# Side-chain requirements of a minibinder against a bacterial HIT domain-containing protein

The site on this bacterial HIT domain-containing protein posed a mixed chemical problem. Aliphatic and aromatic side chains lay beside charged residues and exposed loop backbone, so a binder had to cover nonpolar surface while compensating the polar groups it shielded from water.

Target sequence: MTTIFGKIIKRELPADIVYEDDHIIAIKDIAPLAPVHILIMPKKEIKNIQSVKPEDLPLLQEIFAVAQKLAEEHDVEESYRLLTNNGTEAGQTIFHLHFHLIGGERLGPMA

Starting minibinder, 82 residues: GITKEERELLEKLSNGIEEYFYFGKAKTVKEAIRLTLKNEPEQLKKAEEVYKKKFGKPPSLEDLVDFGLALVREMSPAYRNQ

This is the structural model for those sequences.
Amino acid sequence: MTTIFGKIIKRELPADIVYEDDHIIAIKDIAPLAPVHILIMPKKEIKNIQSVKPEDLPLLQEIFAVAQKLAEEHDVEESYRLLTNNGTEAGQTIFHLHFHLIGGERLGPMA
Amino acid sequence: GITKEERELLEKLSNGIEEYFYFGKAKTVKEAIRLTLKNEPEQLKKAEEVYKKKFGKPPSLEDLVDFGLALVREMSPAYRNQ
């Protein structure tokens, strides 16, 4: 059983893809919380950040590089929030590891 | 807290809720849960097992929908007021 992100990666569902390579995909959030709201994730099915194994840590390096690139491309490099929710109580709703890149306006409190 | 089995059920229900919202096939969390349980035999079976363990009796479908709704509202800030 897959998530909507798994289906987008397999092209079974449409999305506004703003970056893609062999390991990483980034899409615009369909319900953005700010003028820039991009979701960056590995194509590999990893549930969340706490599920990342040592052999998969290089994917996080790639994700952070992609985040910097997209922040610059979308003119938010001076002010953005990069976050990932781990677990239901922290607000995770889709259980495929993804990072939110959020910016383009003044952001609210962290929690 | 919730048990590991309840957390696993919640995670799968949450994925289902997001999927039915993405397709526009459900407009409420409750409706999305019902569709997930009706259309996913493995999810239905899991929900029944978790329910029976917690409450000691077999559930109806509406018992499972209500249980799932309470679980996601209690544990998930995203669905708390939905």
């Amino acid at each position: 059983m897959t998530t909507i992100f798994g289906k987008i990666i397999k092209r079974e569902l449409p999305a506004d893809i703003v970056y893609e390579d062999d390991h990483i995909i980034a899409i615009k959030d369909i319900a953005p919380l700010a003028p820039v709201h991009i979701l960056i994730m590995p194509k590999k099915e990893i549930k969340n950040i706490q599920s990342v194994k040592p052999e998969d840590l290089p994917l996080l390096q790639e994700i952070f590089a992609v985040a910097q690139k997209l922040a610059e491309e979308h003119d938010v490099e001076e002010s953005y929030r990069l976050l990932t929710n781990n677990g239901t109580e922290a607000g995770q709703t889709i259980f495929h590891l993804h990072f939110h890149l959020i910016g383009g306006e003044r952001l609210g409190p962290m929690a | 807290g919730i048990t590991k089995e309840e957390r696993e059920l919640l995670e799968k229900l949450s994925n289902g809720i997001e999927e039915y919202f993405y397709f526009g096939k459900a407009k409420t969390v409750k409706e999305a849960i019902r569709l997930t349980l009706k259309n996913e035999p493995e999810q239905l079976k899991k929900a029944e097992e978790v329910y029976k363990k917690k409450f000691g009796k077999p559930p109806s479908l509406e018992d499972l929908v209500d249980f799932g709704l309470a679980l996601v509202r209690e544990m998930s800030p995203a669905y708390r007021n939905q």

All structures and binding effects described here were computed, and none was measured experimentally. Each candidate was made from the baseline, meaning the best design up to that point, and compared with it.

## Helix 1 and the target loops

S14H replaced binder Ser14, which hydrogen-bonded to the backbone of target Thr93 and lay against Thr93 and Phe95. The replacement was predicted to diminish binding greatly. No reliable bound arrangement emerged, possibly because an imidazole ring could not fit where the small hydroxyl had reached the backbone.

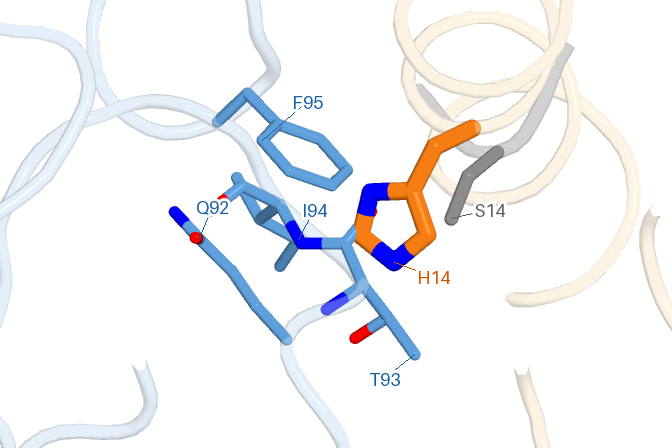
S14H overlaid on the earlier pose near target Thr93 and Phe95, with the old side chain gray, the new one orange and target residues blue. In every panel, a dashed line is a polar contact in that particular model; the discussion ignores those that don't recur across predictions.

Binder Glu11 formed a salt bridge with target Lys47 and also touched Phe95. The E11W candidate was expected to be a much weaker binder. Its placement was uncertain, but losing the charge pair and adding a bulky indole were both plausible causes.

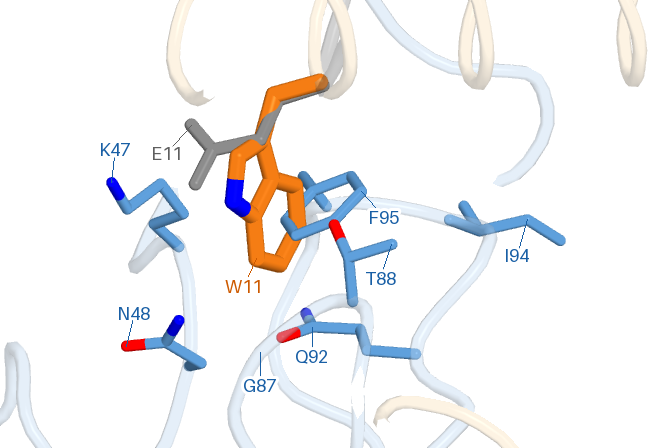
E11W superimposed on the earlier pose, with target Lys47, Thr88 and Phe95.

N15E altered binder Asn15, which contacted target Thr3 and Phe95 and hydrogen-bonded to the Phe95 backbone. A large loss of binding was predicted, and the complex could not be modelled with confidence. Glutamate is longer than asparagine and lacks its amide donor, so it probably could not preserve that bond.

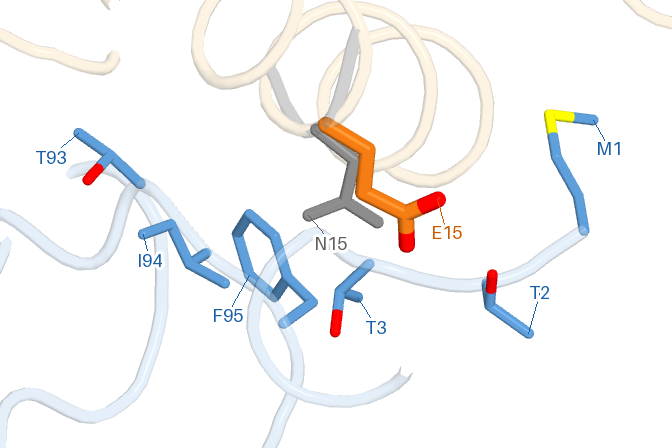
N15E laid onto the earlier pose beside target Thr3 and Phe95.

## Helix 4 and target Glu89

Binder Met75, in helix 4, rested against target Glu89. M75Y was predicted to boost binding greatly, and this candidate became the baseline. Tyr75 kept the Glu89 contact, while its backbone hydrogen-bonded to target Thr88 and to the Glu89 backbone. Binder Ala78 also gained contact with target Gly91. The rigid ring may have seated this segment better than flexible methionine did.

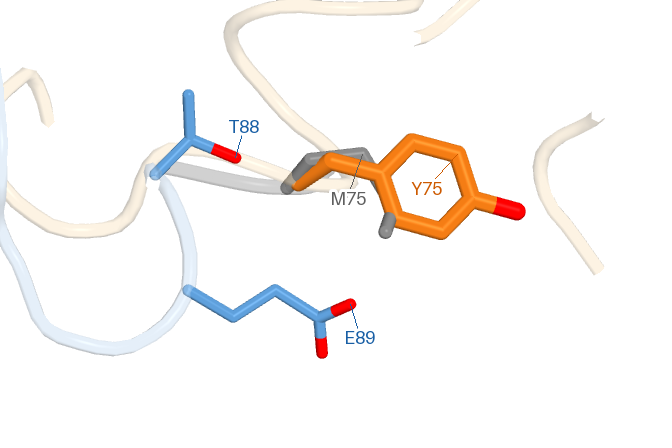
M75Y beside target Thr88 and Glu89.

## The helix 1 face and its periphery

L10T/E11D changed binder Leu10, which touched target Thr88, together with Glu11, the partner of target Lys47 and Phe95. The pair was expected to give a far weaker binder, and no dependable pose was found. Aspartate kept the charge but may have lacked the reach, while threonine offered less nonpolar surface. Their effects could not be separated.

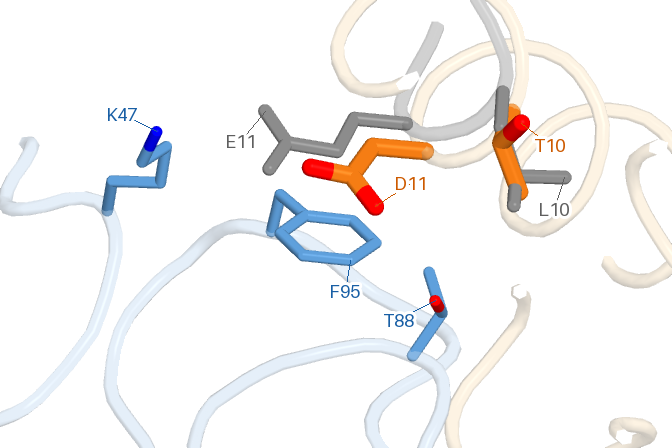
L10T/E11D overlaid on the earlier pose, with target Lys47, Thr88 and Phe95.

E40D shortened binder Glu40, a loop residue with no persistent target contact. The change was predicted to diminish binding. Asp40 likewise made no lasting contact. Elsewhere, binder Ser14 gained contact with target Phe95, and binder Ala78 lost target Gly91. These shifts did not clearly explain the result.

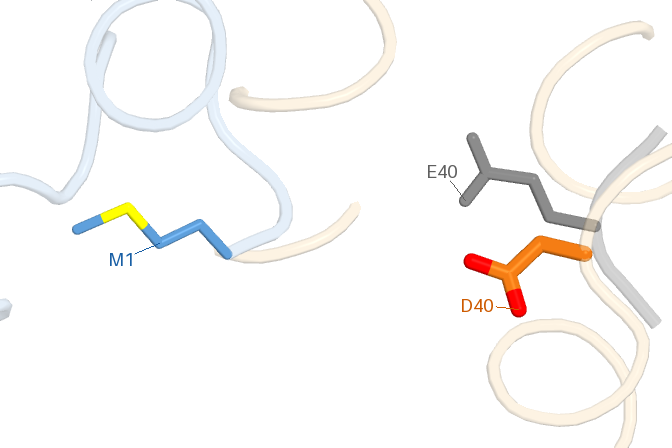
E40D shown with target Met1.

Binder Tyr22 lay among target Ile4, Leu13 and Ile30 and hydrogen-bonded to the backbone of Pro14. With Y22A, predicted binding fell sharply. The candidate had no well-defined position on the target, presumably because a methyl group could neither cover the hydrophobic patch nor supply the hydrogen bond.

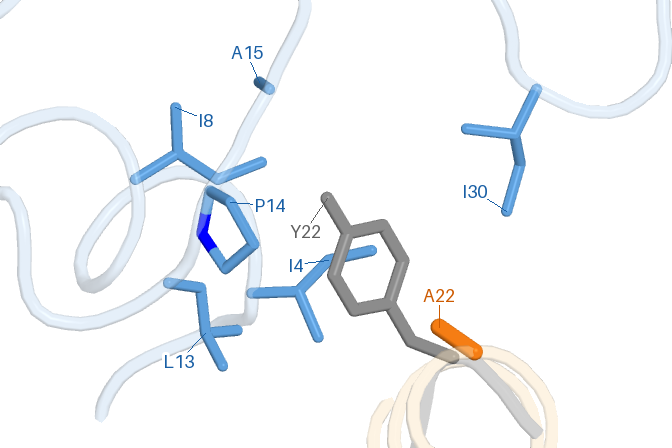
Y22A superimposed on the earlier pose among target Ile4, Leu13, Pro14 and Ile30.

E11I put a branched hydrocarbon in place of the binder glutamate that met target Lys47 and Phe95. This candidate was expected to be a much weaker binder, and its contacts could not be assigned reliably. Together with the tryptophan and aspartate variants, it suggested that position 11 needed both negative charge and sufficient length.

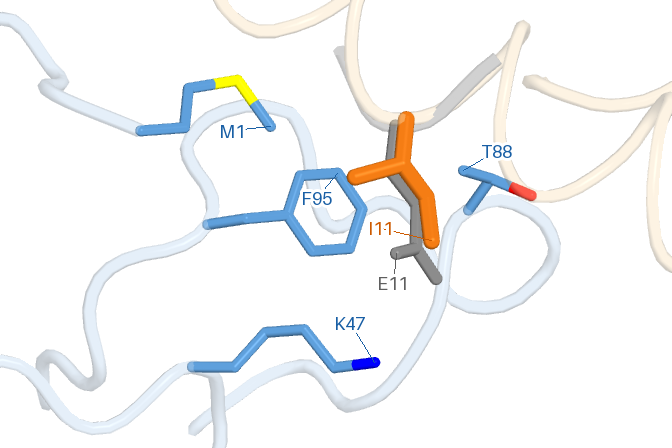
E11I near target Lys47, Thr88 and Phe95.

N15F introduced an aromatic ring where binder Asn15 touched target Thr3 and bonded to the Phe95 backbone. It was predicted to diminish binding severely, leaving no trustworthy pose. Like glutamate, phenylalanine is larger than asparagine and has no side-chain donor, which pointed to a need for the compact amide.

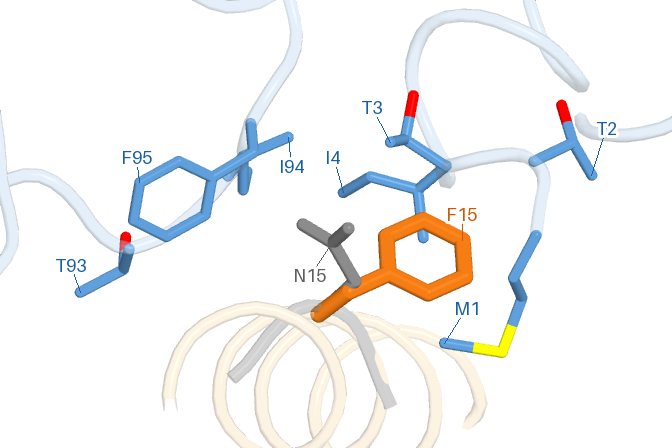
N15F laid onto the earlier pose, with target Thr3, Ile94 and Phe95.

Binder Glu18 lay along target Thr93 and Ile94. E18H was expected to produce a far weaker binder. The bound geometry was unresolved, and Glu18 had shown no salt bridge whose loss would explain this. A rigid ring may simply have followed the loop less well than a flexible chain.

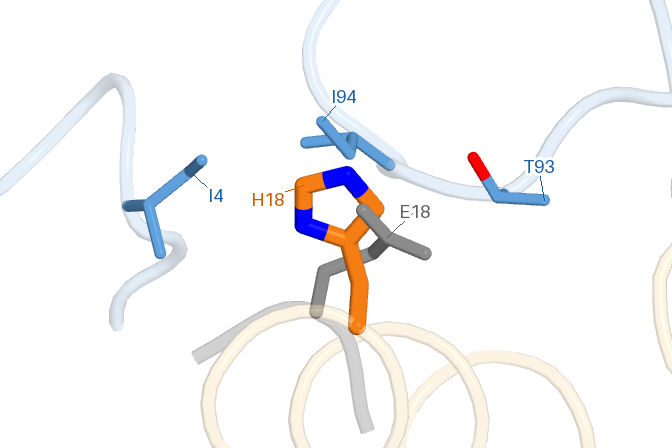
E18H with target Ile4, Thr93 and Ile94.

## Contacts with target Leu13 and Thr88

F23I exchanged the ring of binder Phe23, which touched target Leu13, for a smaller aliphatic group. The candidate was expected to be a stronger binder and was carried forward with Tyr75. Ile23 still met Leu13, so the gain may have reflected a better fit to the same partner.

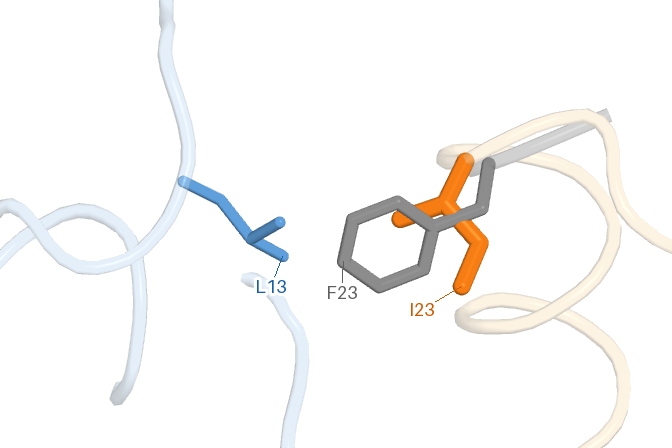
F23I against target Leu13.

L10I/Q43V altered binder Leu10, next to target Thr88, and binder Gln43 in helix 3, which had no stable target contact in this baseline. The pair was predicted to boost binding, and both replacements were retained. Ile10 stayed against Thr88, and Val43 made no lasting contact. Binder Pro77 gained target Gly91, while the backbone of binder Tyr75 lost its bond to Thr88. A subtle reseating was possible, but neither replacement could be credited alone.

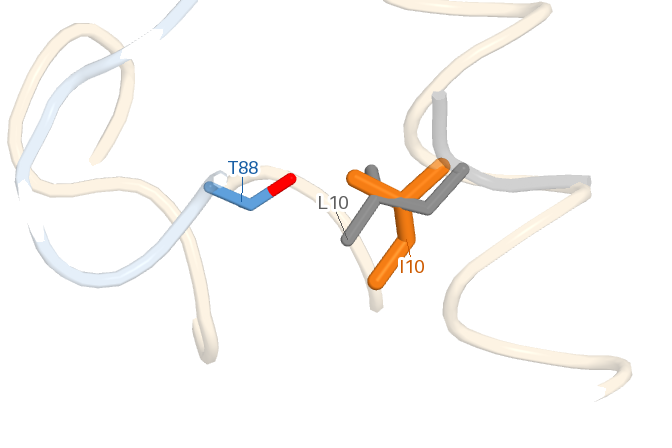
L10I, from the L10I/Q43V candidate, beside target Thr88.

I23W enlarged binder Ile23, the neighbour of target Leu13. Binding was predicted to diminish. Trp23 still reached Leu13, but binder Tyr22 lost a contact with target Ile8, suggesting that the indole disturbed adjacent packing. Isoleucine had thus fared better than either aromatic residue.

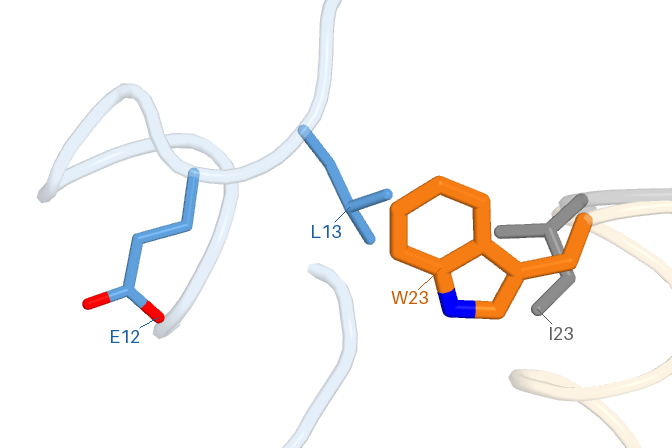
I23W next to target Glu12 and Leu13.

## Helix 4 and the adjoining loop

Binder Ser76 only grazed target Thr88 and Thr93. The S76E candidate was expected to be a weaker binder, even though Glu76 made fuller contact with target Thr88, Gly91 and Thr93. Partly burying a carboxylate without a positive partner probably cost more than the added packing returned.

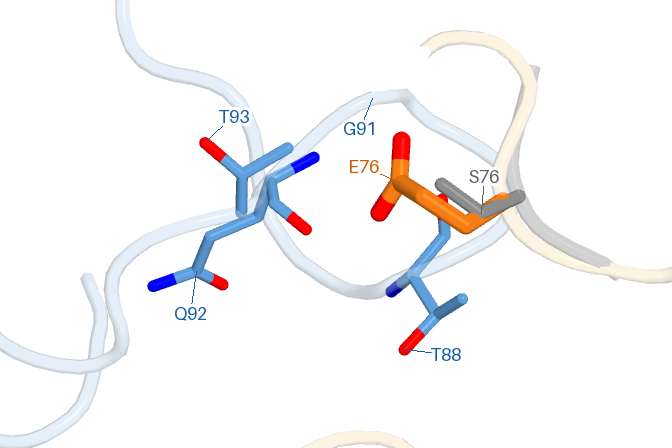
S76E among target Thr88, Gly91, Gln92 and Thr93.

A78G removed the methyl group of binder Ala78, which in this baseline made marginal contact with target Thr93. The replacement was predicted to diminish binding. Gly78 had no consistent partner, although binder Asn15 gained contact with target Met1. Glycine may have loosened the loop, making it costlier to order against the target.

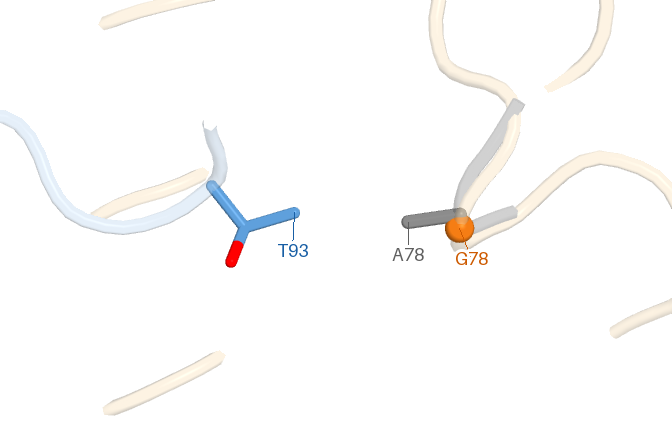
A78G near target Thr93.

Y75F deleted the hydroxyl of binder Tyr75, which lay against target Glu89. Predicted binding was essentially unchanged, and the baseline was kept. Phe75 made the same contact, implying that the ring, rather than its hydroxyl, accounted for the advantage over methionine.

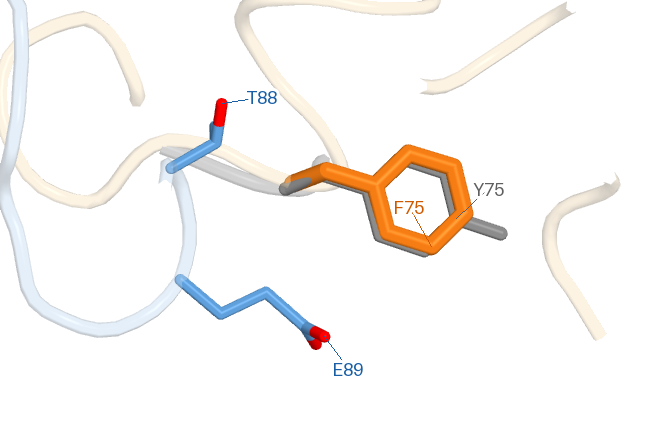
Y75F beside target Thr88 and Glu89.

## The assembled interface

The best design carried L10I/F23I/Q43V/M75Y. It was expected to be a much stronger binder than the starting design, and its interface was modelled with confidence.

Final sequence: GITKEERELIEKLSNGIEEYFYIGKAKTVKEAIRLTLKNEPEVLKKAEEVYKKKFGKPPSLEDLVDFGLALVREYSPAYRNQ

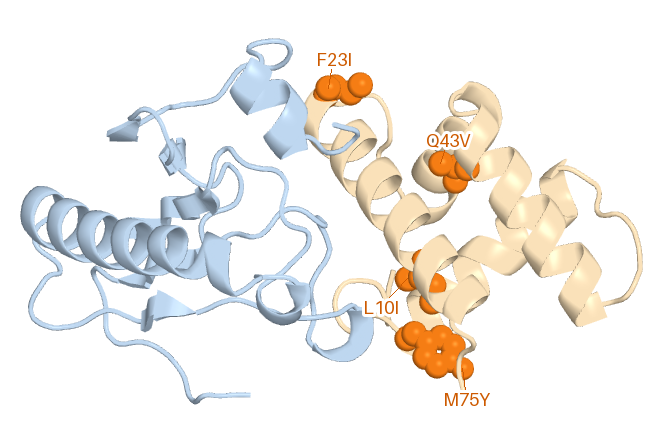
The final complex, with the target pale blue, the binder pale orange and side chains that differ from the start as orange spheres.

The predictions favored an interface carried by binder helix 1. Its polar positions called for glutamate at 11 to pair with target Lys47, compact hydrogen-bonding residues at 14 and 15 (serine and asparagine) for the backbone of target Thr93 and Phe95, and glutamate at 18 along target Thr93 and Ile94. The hydrophobic patch around target Leu13 was best served by tyrosine at 22 and isoleucine at 23. Binder Ile10 and Val43 were supported only as a pair.

Near target Glu89, the predictions favored an aromatic ring at binder position 75, followed by serine at 76 and alanine at 78. They disfavored larger residues at the backbone-binding positions 14 and 15, loss of charge at 11, histidine at 18, truncation of Tyr22 and aromatic bulk at 23. In the binder's loops, they argued against aspartate at 40, an unpaired carboxylate at 76 and glycine at 78.